The starting design was a nanobody modelled against a DUF4397 domain-containing protein from Eubacteriales, with its CDR2 lying over a largely hydrophobic patch and its CDR3 reaching along polar loops. All structures were computed, and each reported shift in binding comes from a model's assessment of the predicted interface, not from an experiment.

Target sequence: MDFCNKFQSSINLPNPITQVASMSYDLYQSIQGNFFLGSTDELIFGNGTRAWAGLFNPFNSNVNFFVYSWEVANTGDSPIRAQIWFNSYPTGQPMRVLTVAPGNTALCPLPKPKVKFLQATNVTSEPEDGVKAFVRRAQANTTVGDVEFGKFIFAPGGSFLIDLSNPEAPNEPAKAIVSYTWFEEKINC

Starting nanobody, numbered sequentially rather than by an antibody scheme: QVQLQESGGGLVQPGGSLRLSCAASGDYSRILAVGWYRQAPGHQRELVAVKFYEVIIDYTESVKGRFTISRDNARKMVYLQMNSLKPEDTAVYYCNARKKKTTGGRLDLYDYWGQGTQVTVSS

Structure prediction before any mutation:
């Protein structure tokens, strides 16, 4: 009687397994209370004026911020131009501080960002200084945007700004909404 | 280059008020922030108040509700209104301006300091 030669076993449990969990870095940052988002008012411009919306890192924040995504919703009837600027100095008054929401609303107290979200309308000139990084064209009644996954990084004093204009219809009114998501990370020296 | 000159310091009794002034001259363009710092004998210089981008104001906790920073860009003036003064507010007060320069995407921050004005609060 040869039970050993007829025994076929399947081991339902493999060799010892080290269990790991992976998560995206944006989810990790949100769990930690470091992910934030917001939208502008509907920005009115055109007819010789511009608008902008920007994220500004105070020089005393002790964080870097990482742009996760940006969107420009063209709510007007003509094409607009969205120029992305890195580390520029914006022009125009009044500048308005916008309300920002945390991504993680389960924390108590609710997380508060160090980065400030500002907008301006009735602007007559481009931002000063800084780098024109890239540009997008938004057709009437469309939304353009991108997920950057945190690749755009800004130290204390830095900024990420979208400057809105309508060069293809310069004598027309224009309007748009700008939305940002970002995360912040404490600087460790 | 920015040059800063403080004034308005002096001796005051506890509970009194002072208004510090800071006159700026030179190239006052692209000022990221203006602020007031103070240094008591035997202590490090500490932030008192700062104003960023015309609309964002921050104060050290010990002066909240008592001190007010303001800026008059037309006259190139920065002010610190100091109310309900306490002996612990005794220090040399310095005006600061922080200027931003960006070259090829690299951000550089430059500090400009005044000479300081003495504030003494004594009973």
């Amino acid at each position: 009687m040869d039970f050993c030669n007829k025994f076929q076993s399947s081991i339902n449990l493999p060799n010892p397994i080290t269990q790991v969990a992976s998560m995206s870095y944006d989810l990790y940052q949100s769990i930690q209370g470091n992910f934030f988002l917001g939208s502008t008012d509907e920005l009115i411009f055109g007819n010789g004026t511009r608008a902008w919306a920007g994220l500004f890192n105070p020089f005393n924040s002790n964080v870097n911020f990482f742009v996760y995504s940006w969107e420009v919703a063209n709510t007007g009837d003509s094409p607009i131009r969205a120029q992305i600027w890195f580390n520029s100095y914006p022009t125009g008054q009044p500048m308005r501080v916008l309300t920002v929401a945390p991504g993680n609303t389960a924390l108590c107290p609710l997380p508060k960002p160090k980065v400030k979200f500002l907008q301006a309308t009735n602007v007559t000139s481009e931002p000063e200084d800084g780098v024109k990084a890239f540009v997008r064209r938004a057709q009437a009644n469309t939304t353009v945007g991108d997920v950057e996954f945190g690749k755009f990084i800004f130290a204390p004093g830095g900024s990420f700004l979208i400057d809105l204009s309508n060069p293809e219809a310069p004598n027309e009114p224009a309007k748009a909404i700008v939305s940002y998501t970002w995360f912040e990370e404490k600087i460790n020296c | 280059q920015v040059q800063l000159q403080e004034s308005g310091g002096g001796l005051v009794q506890p509970g009194g008020s002072l208004r510090l002034s800071c006159a700026a001259s030179g190239d006052y363009s692209r000022i990221l922030a203006v602020g007031w710092y103070r240094q008591a004998p035997g202590h490090q210089r500490e932030l008192v108040a700062v104003k960023f981008y015309e609309v964002i104001i921050d104060y050290t906790e010990s002066v909240k509700g008592r001190f007010t920073i303001s800026r008059d860009n037309a006259r190139k003036m920065v002010y610190l209104q100091m109310n309900s003064l306490k002996p612990e507010d005794t220090a040399v007060y310095y005006c600061n301006a922080r200027k931003k320069k960006t070259t090829g995407g690299r951000l550089d921050l430059y500090d400009y300091w005044g000479q300081g004005t003495q504030v003494t609060v004594s009973s």

The nanobody's Ala33, Val50, Phe52 and Arg98 gathered around the target's Phe59, while Tyr53 lay against target Phe56, Tyr89, Pro90 and Leu118. In CDR3, Lys100, Thr102 and Gly105 made hydrogen bonds to target Asn87. This design was the first baseline.

In round 1, Phe52Ala + Arg98Asn + Leu107Lys was predicted to bind much more weakly. Phe52 and Arg98 had both covered target Phe59, and Leu107 had rested against target Gly157. Shortening the first two may have stripped away nonpolar contact, but the variant could not be placed reliably, leaving its contacts unknown.

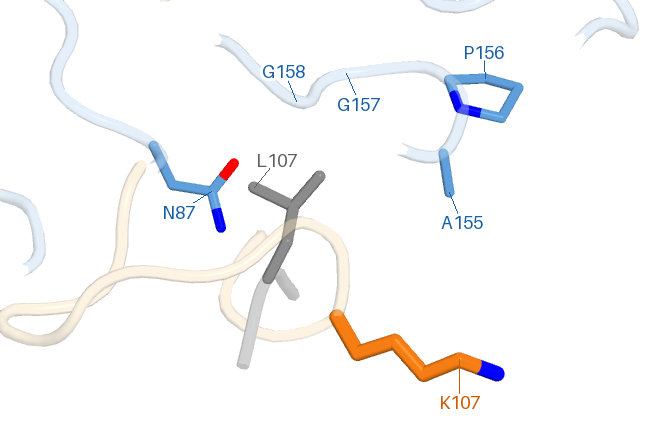
Leu107Lys near target Asn87 and Gly157, with the old side chain gray, the new one orange and target residues blue. The close-ups each come from a single predicted structure, whose polar contacts are dashed; the description keeps to bonds found in a majority of the models.

Round 2 tried Arg30Val + Ile56Val, and predicted affinity held steady. In CDR1, valine stayed against target Tyr89 but gave up arginine's salt bridge to target Glu128. In CDR2, Val56 kept target Lys116, while neighbouring Val55 took over the contact with target Leu118. The salt bridge appeared dispensable here, and the baseline stood.

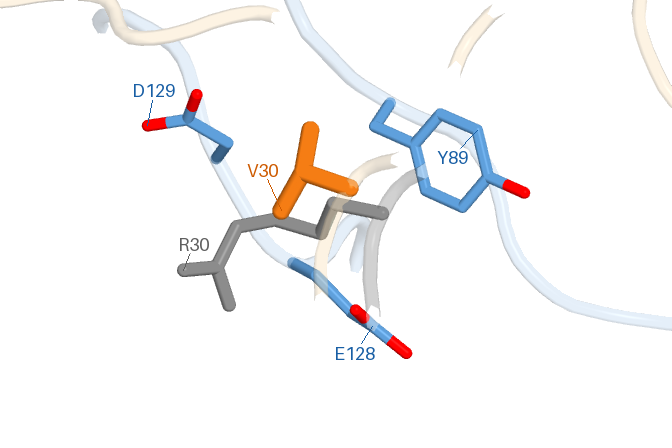
Arg30Val beside target Tyr89, Glu128 and Asp129.

With Tyr53Met + Glu54Gly + Arg98Lys in round 3, predicted affinity rose. Met53 kept target Phe56, Pro90 and Leu118 while releasing Tyr89, and Val55 also reached Leu118. Glu54 had only grazed target Gln93, and Lys98 still lay against target Phe59. Flexible methionine may fit this hydrophobic patch better than a rigid ring, although no change was tested alone. All three entered the baseline.

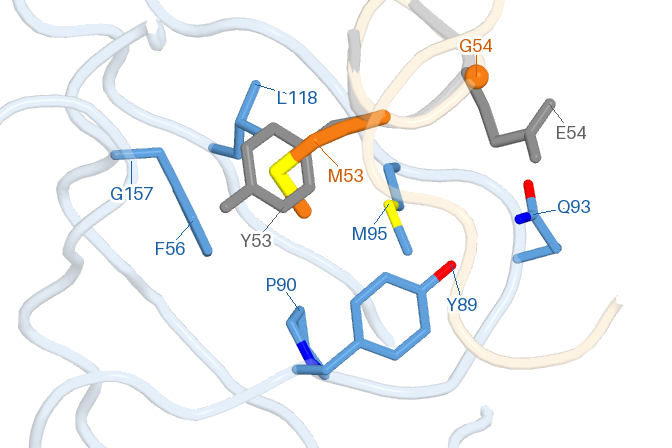
Tyr53Met and Glu54Gly with target residues including Phe56, Pro90, Gln93 and Leu118.

Round 4, Met53Thr + Thr102Ser + Leu109Ile, gave weaker predicted binding. The short, polar Thr53 reached only target Phe56, which probably left the patch underfilled. In CDR3, Ser102 still hydrogen-bonded to the backbone of target Asn87 but lost threonine's close packing, and Ile109 drew back from target Gly157.

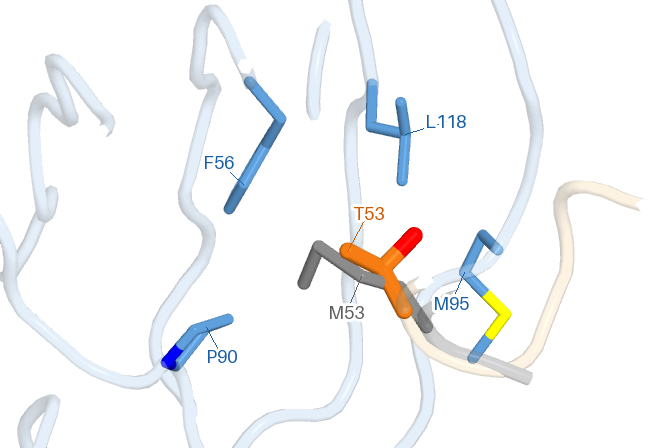
Met53Thr among target Phe56, Pro90, Met95 and Leu118.

Predicted affinity also fell in round 5, with Met53Phe + Ile56Val + Lys101Asn. Phe53 kept methionine's partners and added target Tyr89, Val56 preserved isoleucine's contacts, and Lys101 had been only marginally in touch with target Asp129. Thr102 lost some contact with target Asn87, but otherwise the contacts offered little explanation.

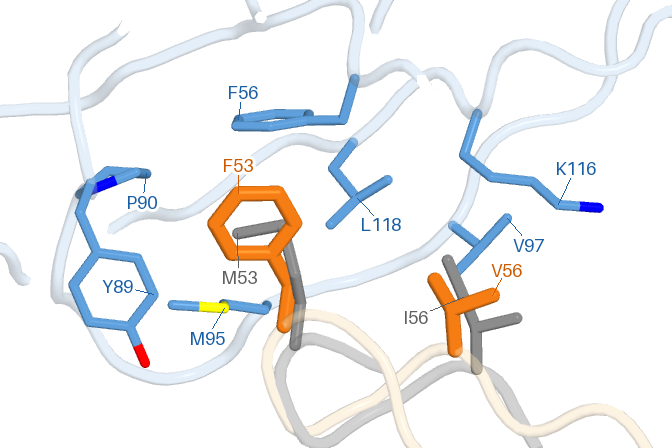
Met53Phe and Ile56Val with target residues including Phe56, Tyr89, Lys116 and Leu118.

The round 6 variant, Ile31Glu + Ala33Val + Phe52Tyr, was expected to bind more weakly. Glu31 lost the backbone hydrogen bond that isoleucine had made to target Tyr89. Tyr52 kept target Pro58 but not Phe56, while Val33 stayed against target Phe59. A new charge and a hydroxyl may have been poorly suited to this nonpolar surface.

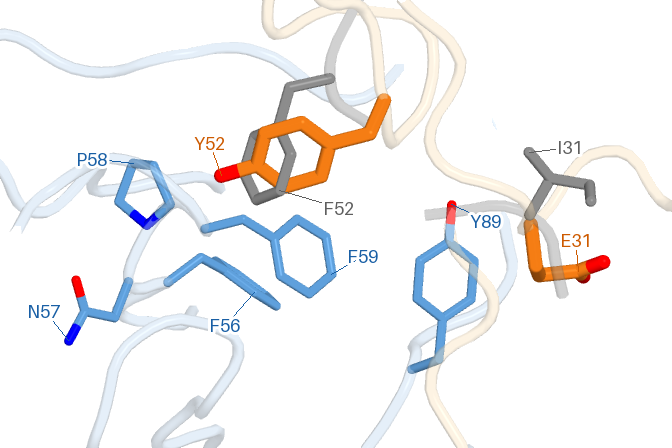
Phe52Tyr and Ile31Glu near target Phe56, Pro58, Phe59 and Tyr89.

Val50Thr + Thr102Ala + Leu107Val left predicted affinity about the same in round 7. Thr50 let go of target Phe59, and Ala102 lost threonine's hydrogen bonds to target Asn87 and Asp129. Val107, however, touched Asn87 as well as target Gly157, and Phe52 reached target Tyr89. Gains may have offset losses, and the round 3 baseline remained.

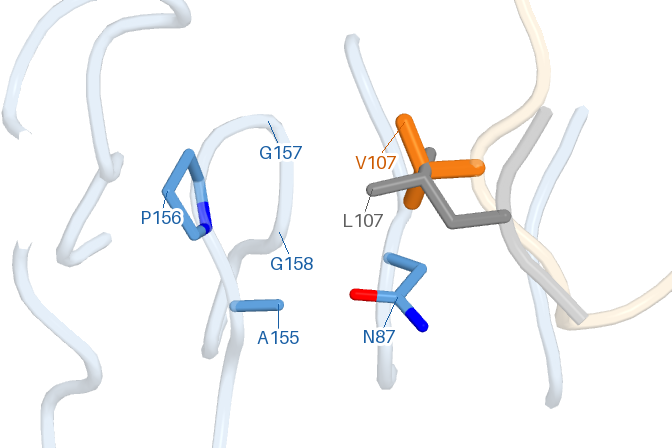
Leu107Val alongside target Asn87 and Ala155 to Gly158.

In round 8, Arg30Gln + Ala33Gly + Leu109Ile lowered predicted affinity. Gln30 left target Tyr89, and glycine removed the methyl group that had met target Phe59. Ile109 shifted from target Gly157 to Phe59, but Val50 lost that ring and Met53 lost target Pro90. The new contacts apparently did not compensate.

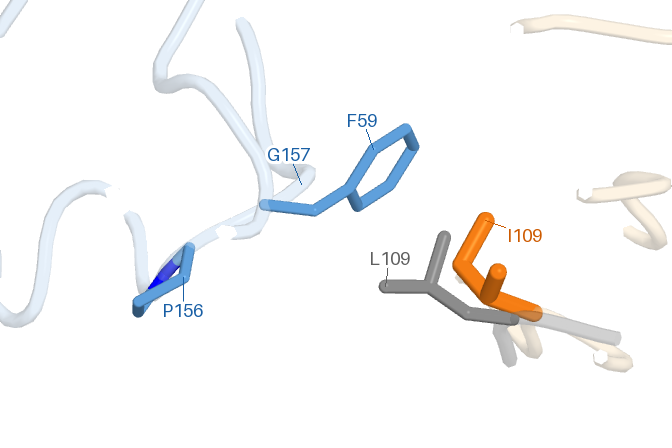
Leu109Ile near target Phe59, Pro156 and Gly157.

Phe52Ile + Lys101Arg, in round 9, was predicted to bind more tightly and became the baseline. Ile52 kept target Pro58 and exchanged Phe56 for Phe59, and the nanobody's Asp58 gained a hydrogen bond to target Asn60. Arg101, like lysine, only brushed target Asp129. The contacts therefore suggested that a branched aliphatic side chain suited position 52, though its effect was not isolated.

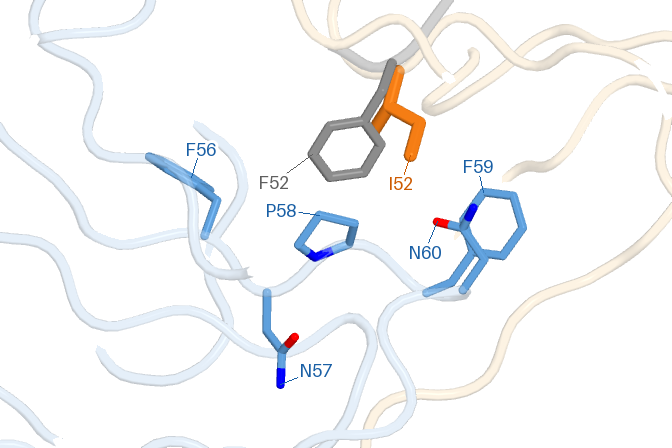
Phe52Ile beside the target segment from Phe56 to Asn60.

Round 10 introduced Ala33Thr + Asp58Ala + Leu109Val, and predicted affinity dropped sharply. Ala58 could not hydrogen-bond to target Asn60. Thr33 and Val109 both touched target Phe59, as did Leu32 and Lys100, but Val50 and Ile52 lost it. Which side chains surrounded this ring seemed to matter more than simply adding neighbours.

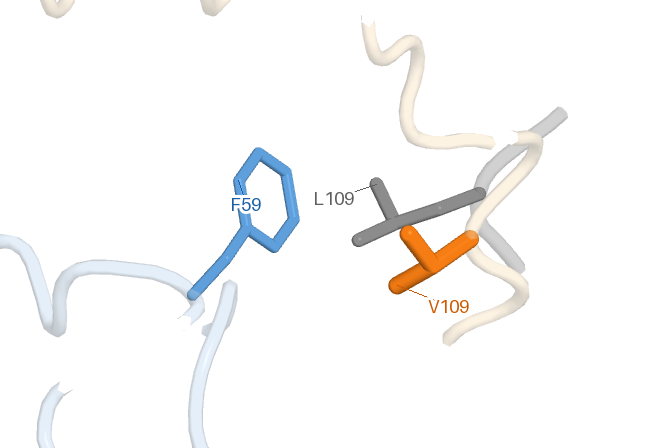
Leu109Val next to target Phe59.

In round 11, Asp58Trp + Asp108Asn raised predicted affinity, and both changes were kept. Trp58 also gave up the hydrogen bond to target Asn60 and made only glancing contact, so that bond was evidently not essential. Framework Leu47 now met target Phe59 and Asn60, and Val55 reached target Arg96. Position 108 made no stable contact before or after. Any benefit was probably indirect, perhaps through altered seating or the removal of negative charge.

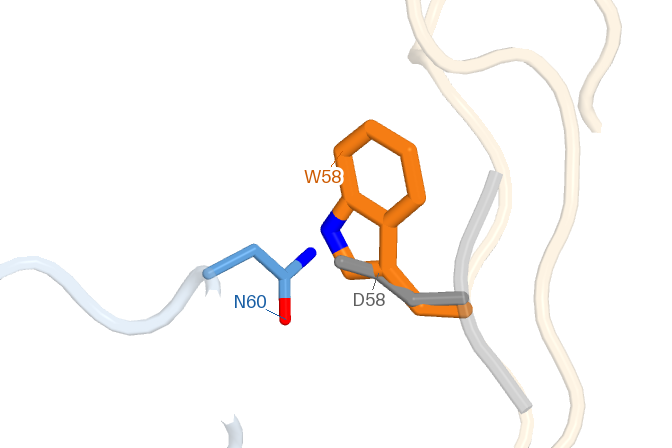
Asp58Trp near target Asn60.

Ala33Ser + Gly54Ile + Gly105Arg produced far weaker predicted binding in round 12. Ser33 remained at the fringe of target Phe59, and Ile54 found no partner. Arg105 lost glycine's backbone hydrogen bond to target Asn87, and Thr102 lost its bonds to target Asn87 and Asp129. Glycine allows backbone angles that other residues resist, so replacing it may have distorted CDR3.

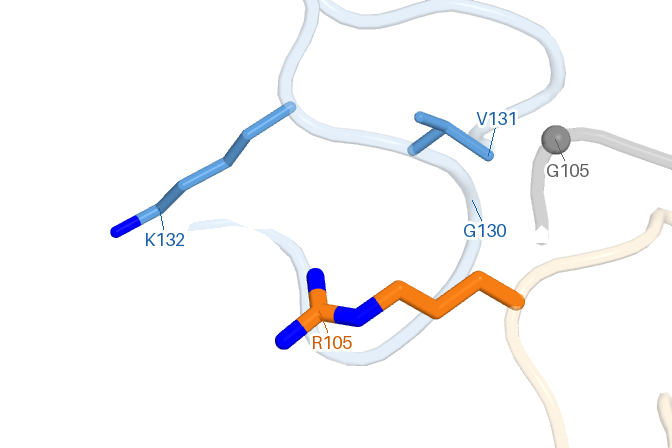
Gly105Arg near target Gly130, Val131 and Lys132, with the old binder superimposed on the new pose.

Round 13 combined Met53Val + Gly54Ala + Gly105Asn, and predicted affinity fell steeply. Val53 touched target Tyr89 and Met95 but no longer Phe56 or Leu118, and Ala54 stayed off the target. Asn105 lay against target Val131, while the same CDR3 hydrogen bonds disappeared as in round 12. Both a shorter side chain at 53 and the loss of glycines could have contributed.

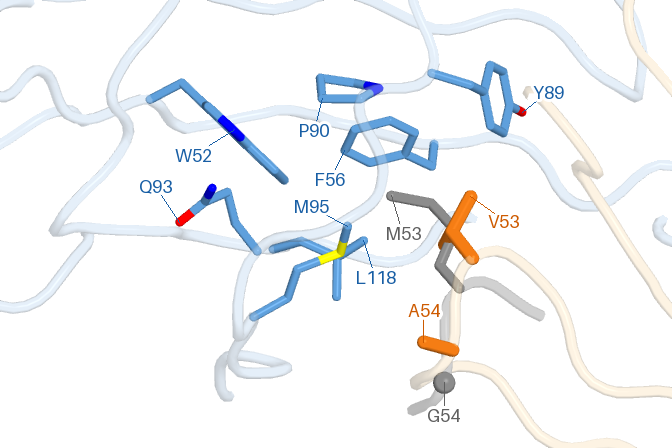
Met53Val and Gly54Ala with target residues including Phe56, Tyr89, Met95 and Leu118.

The round 14 variant, Leu32Ile + Thr103Lys + Leu107Val, was predicted to bind more tightly and replaced the baseline. Ile32 kept leucine's contact with target Tyr89, and position 103 stayed clear of the target. Val107 again added target Asn87 to its contact with Gly157, and Lys100 gained a hydrogen bond to the Gly157 backbone. The compact valine may have let CDR3 settle closer, this time with Thr102 still in place.

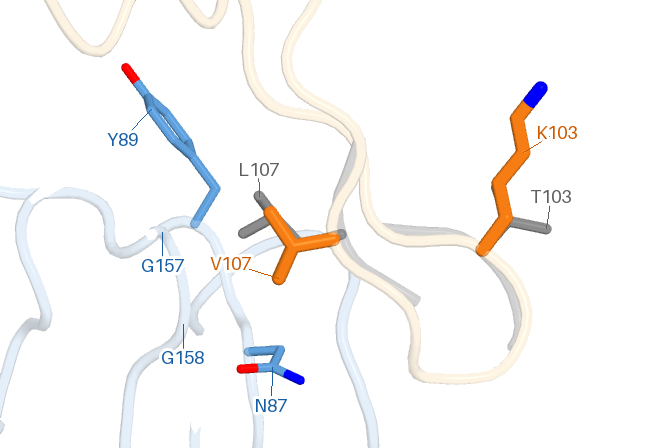
Leu107Val and Thr103Lys near target Asn87, Tyr89, Gly157 and Gly158.

In round 15, Ile31Gln + Lys98Asn + Lys100Arg caused a large fall in predicted affinity. Gln31 lost a faint contact with target Tyr89, and Asn98 no longer reached target Phe59. Arg100 traded lysine's hydrogen bonds to the backbone of target Ser88 and Gly157 for one to Asn87. It also formed a salt bridge to target Asp129, but Arg30 lost its own. Together with round 1, this suggested that position 98 needed a long side chain.

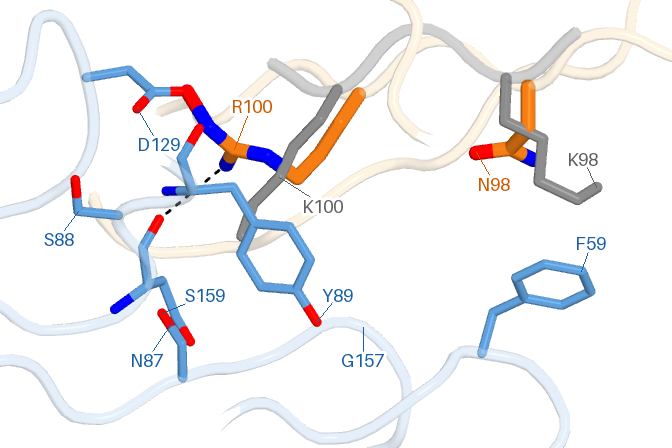
Lys100Arg and Lys98Asn with target residues including Phe59, Asn87, Ser88, Asp129 and Gly157.

Thr102Ser + Gly105Leu weakened predicted binding in round 16. Leu105 kept the backbone hydrogen bond to target Asn87 and gained target Phe86 and Val131. Ser102, however, lost threonine's hydrogen bonds and its contact with target Gly130. As in rounds 12 and 13, a side chain at 105 coincided with position 102 coming loose, although here serine could also have been responsible.

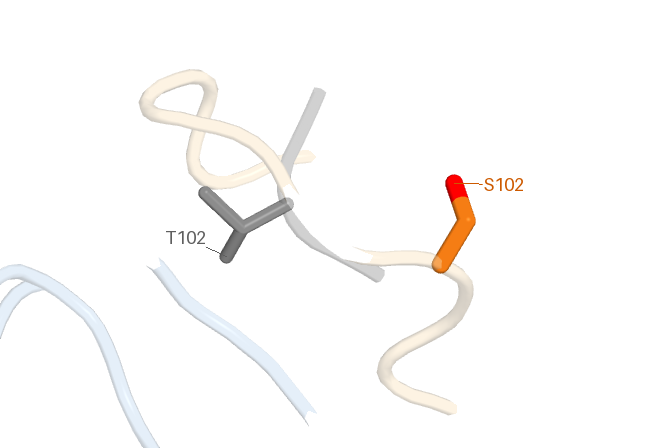
Thr102Ser, with the old binder superimposed on the new pose and no target residue near enough to be drawn.

The best design was that of round 14, which accumulated the changes from rounds 3, 9, 11 and 14. It had a confidently modelled interface and was predicted to bind much more tightly than the starting nanobody.

Final sequence: QVQLQESGGGLVQPGGSLRLSCAASGDYSRIIAVGWYRQAPGHQRELVAVKIMGVIIWYTESVKGRFTISRDNARKMVYLQMNSLKPEDTAVYYCNAKKKRTKGGRVNLYDYWGQGTQVTVSS

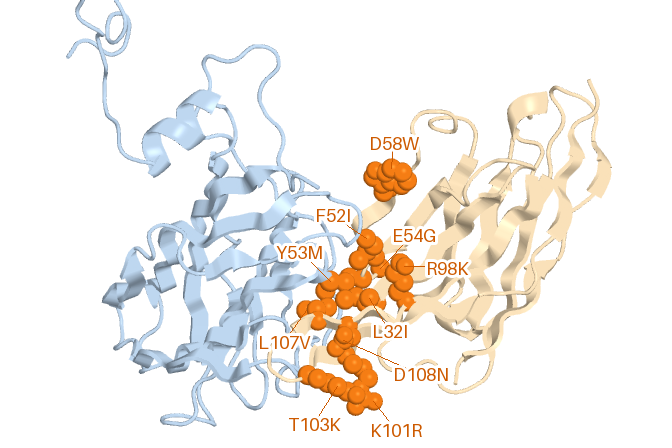
The final complex, with the target pale blue, the binder pale orange and side chains that differ from the start as orange spheres.

Overall, the predictions favored nonpolar coverage of target Phe59 by the nanobody's Leu47, Val50, Ile52, Leu109 and the long side chain of Lys98. The patch formed by target Phe56, Pro90 and Leu118 was best served by a flexible methionine at 53, with Val55 alongside, while Arg30 and Ile32 covered target Tyr89. Along the target's polar loops around Asn87, Asp129 and Gly157, the favored CDR3 offered hydrogen bonds from Lys100, Thr102 and the Gly105 backbone, with a compact valine at 107.

Because changes always came in groups, the cautions are inferences. The predictions disfavored short or β-branched residues at 53, asparagine at 98, polar replacements for Ile31, serine at 102, and every replacement tried for Ala33, Gly54, Gly105 or Leu109. New contacts tended not to help when they displaced those around target Phe59 or broke the CDR3 hydrogen bonds.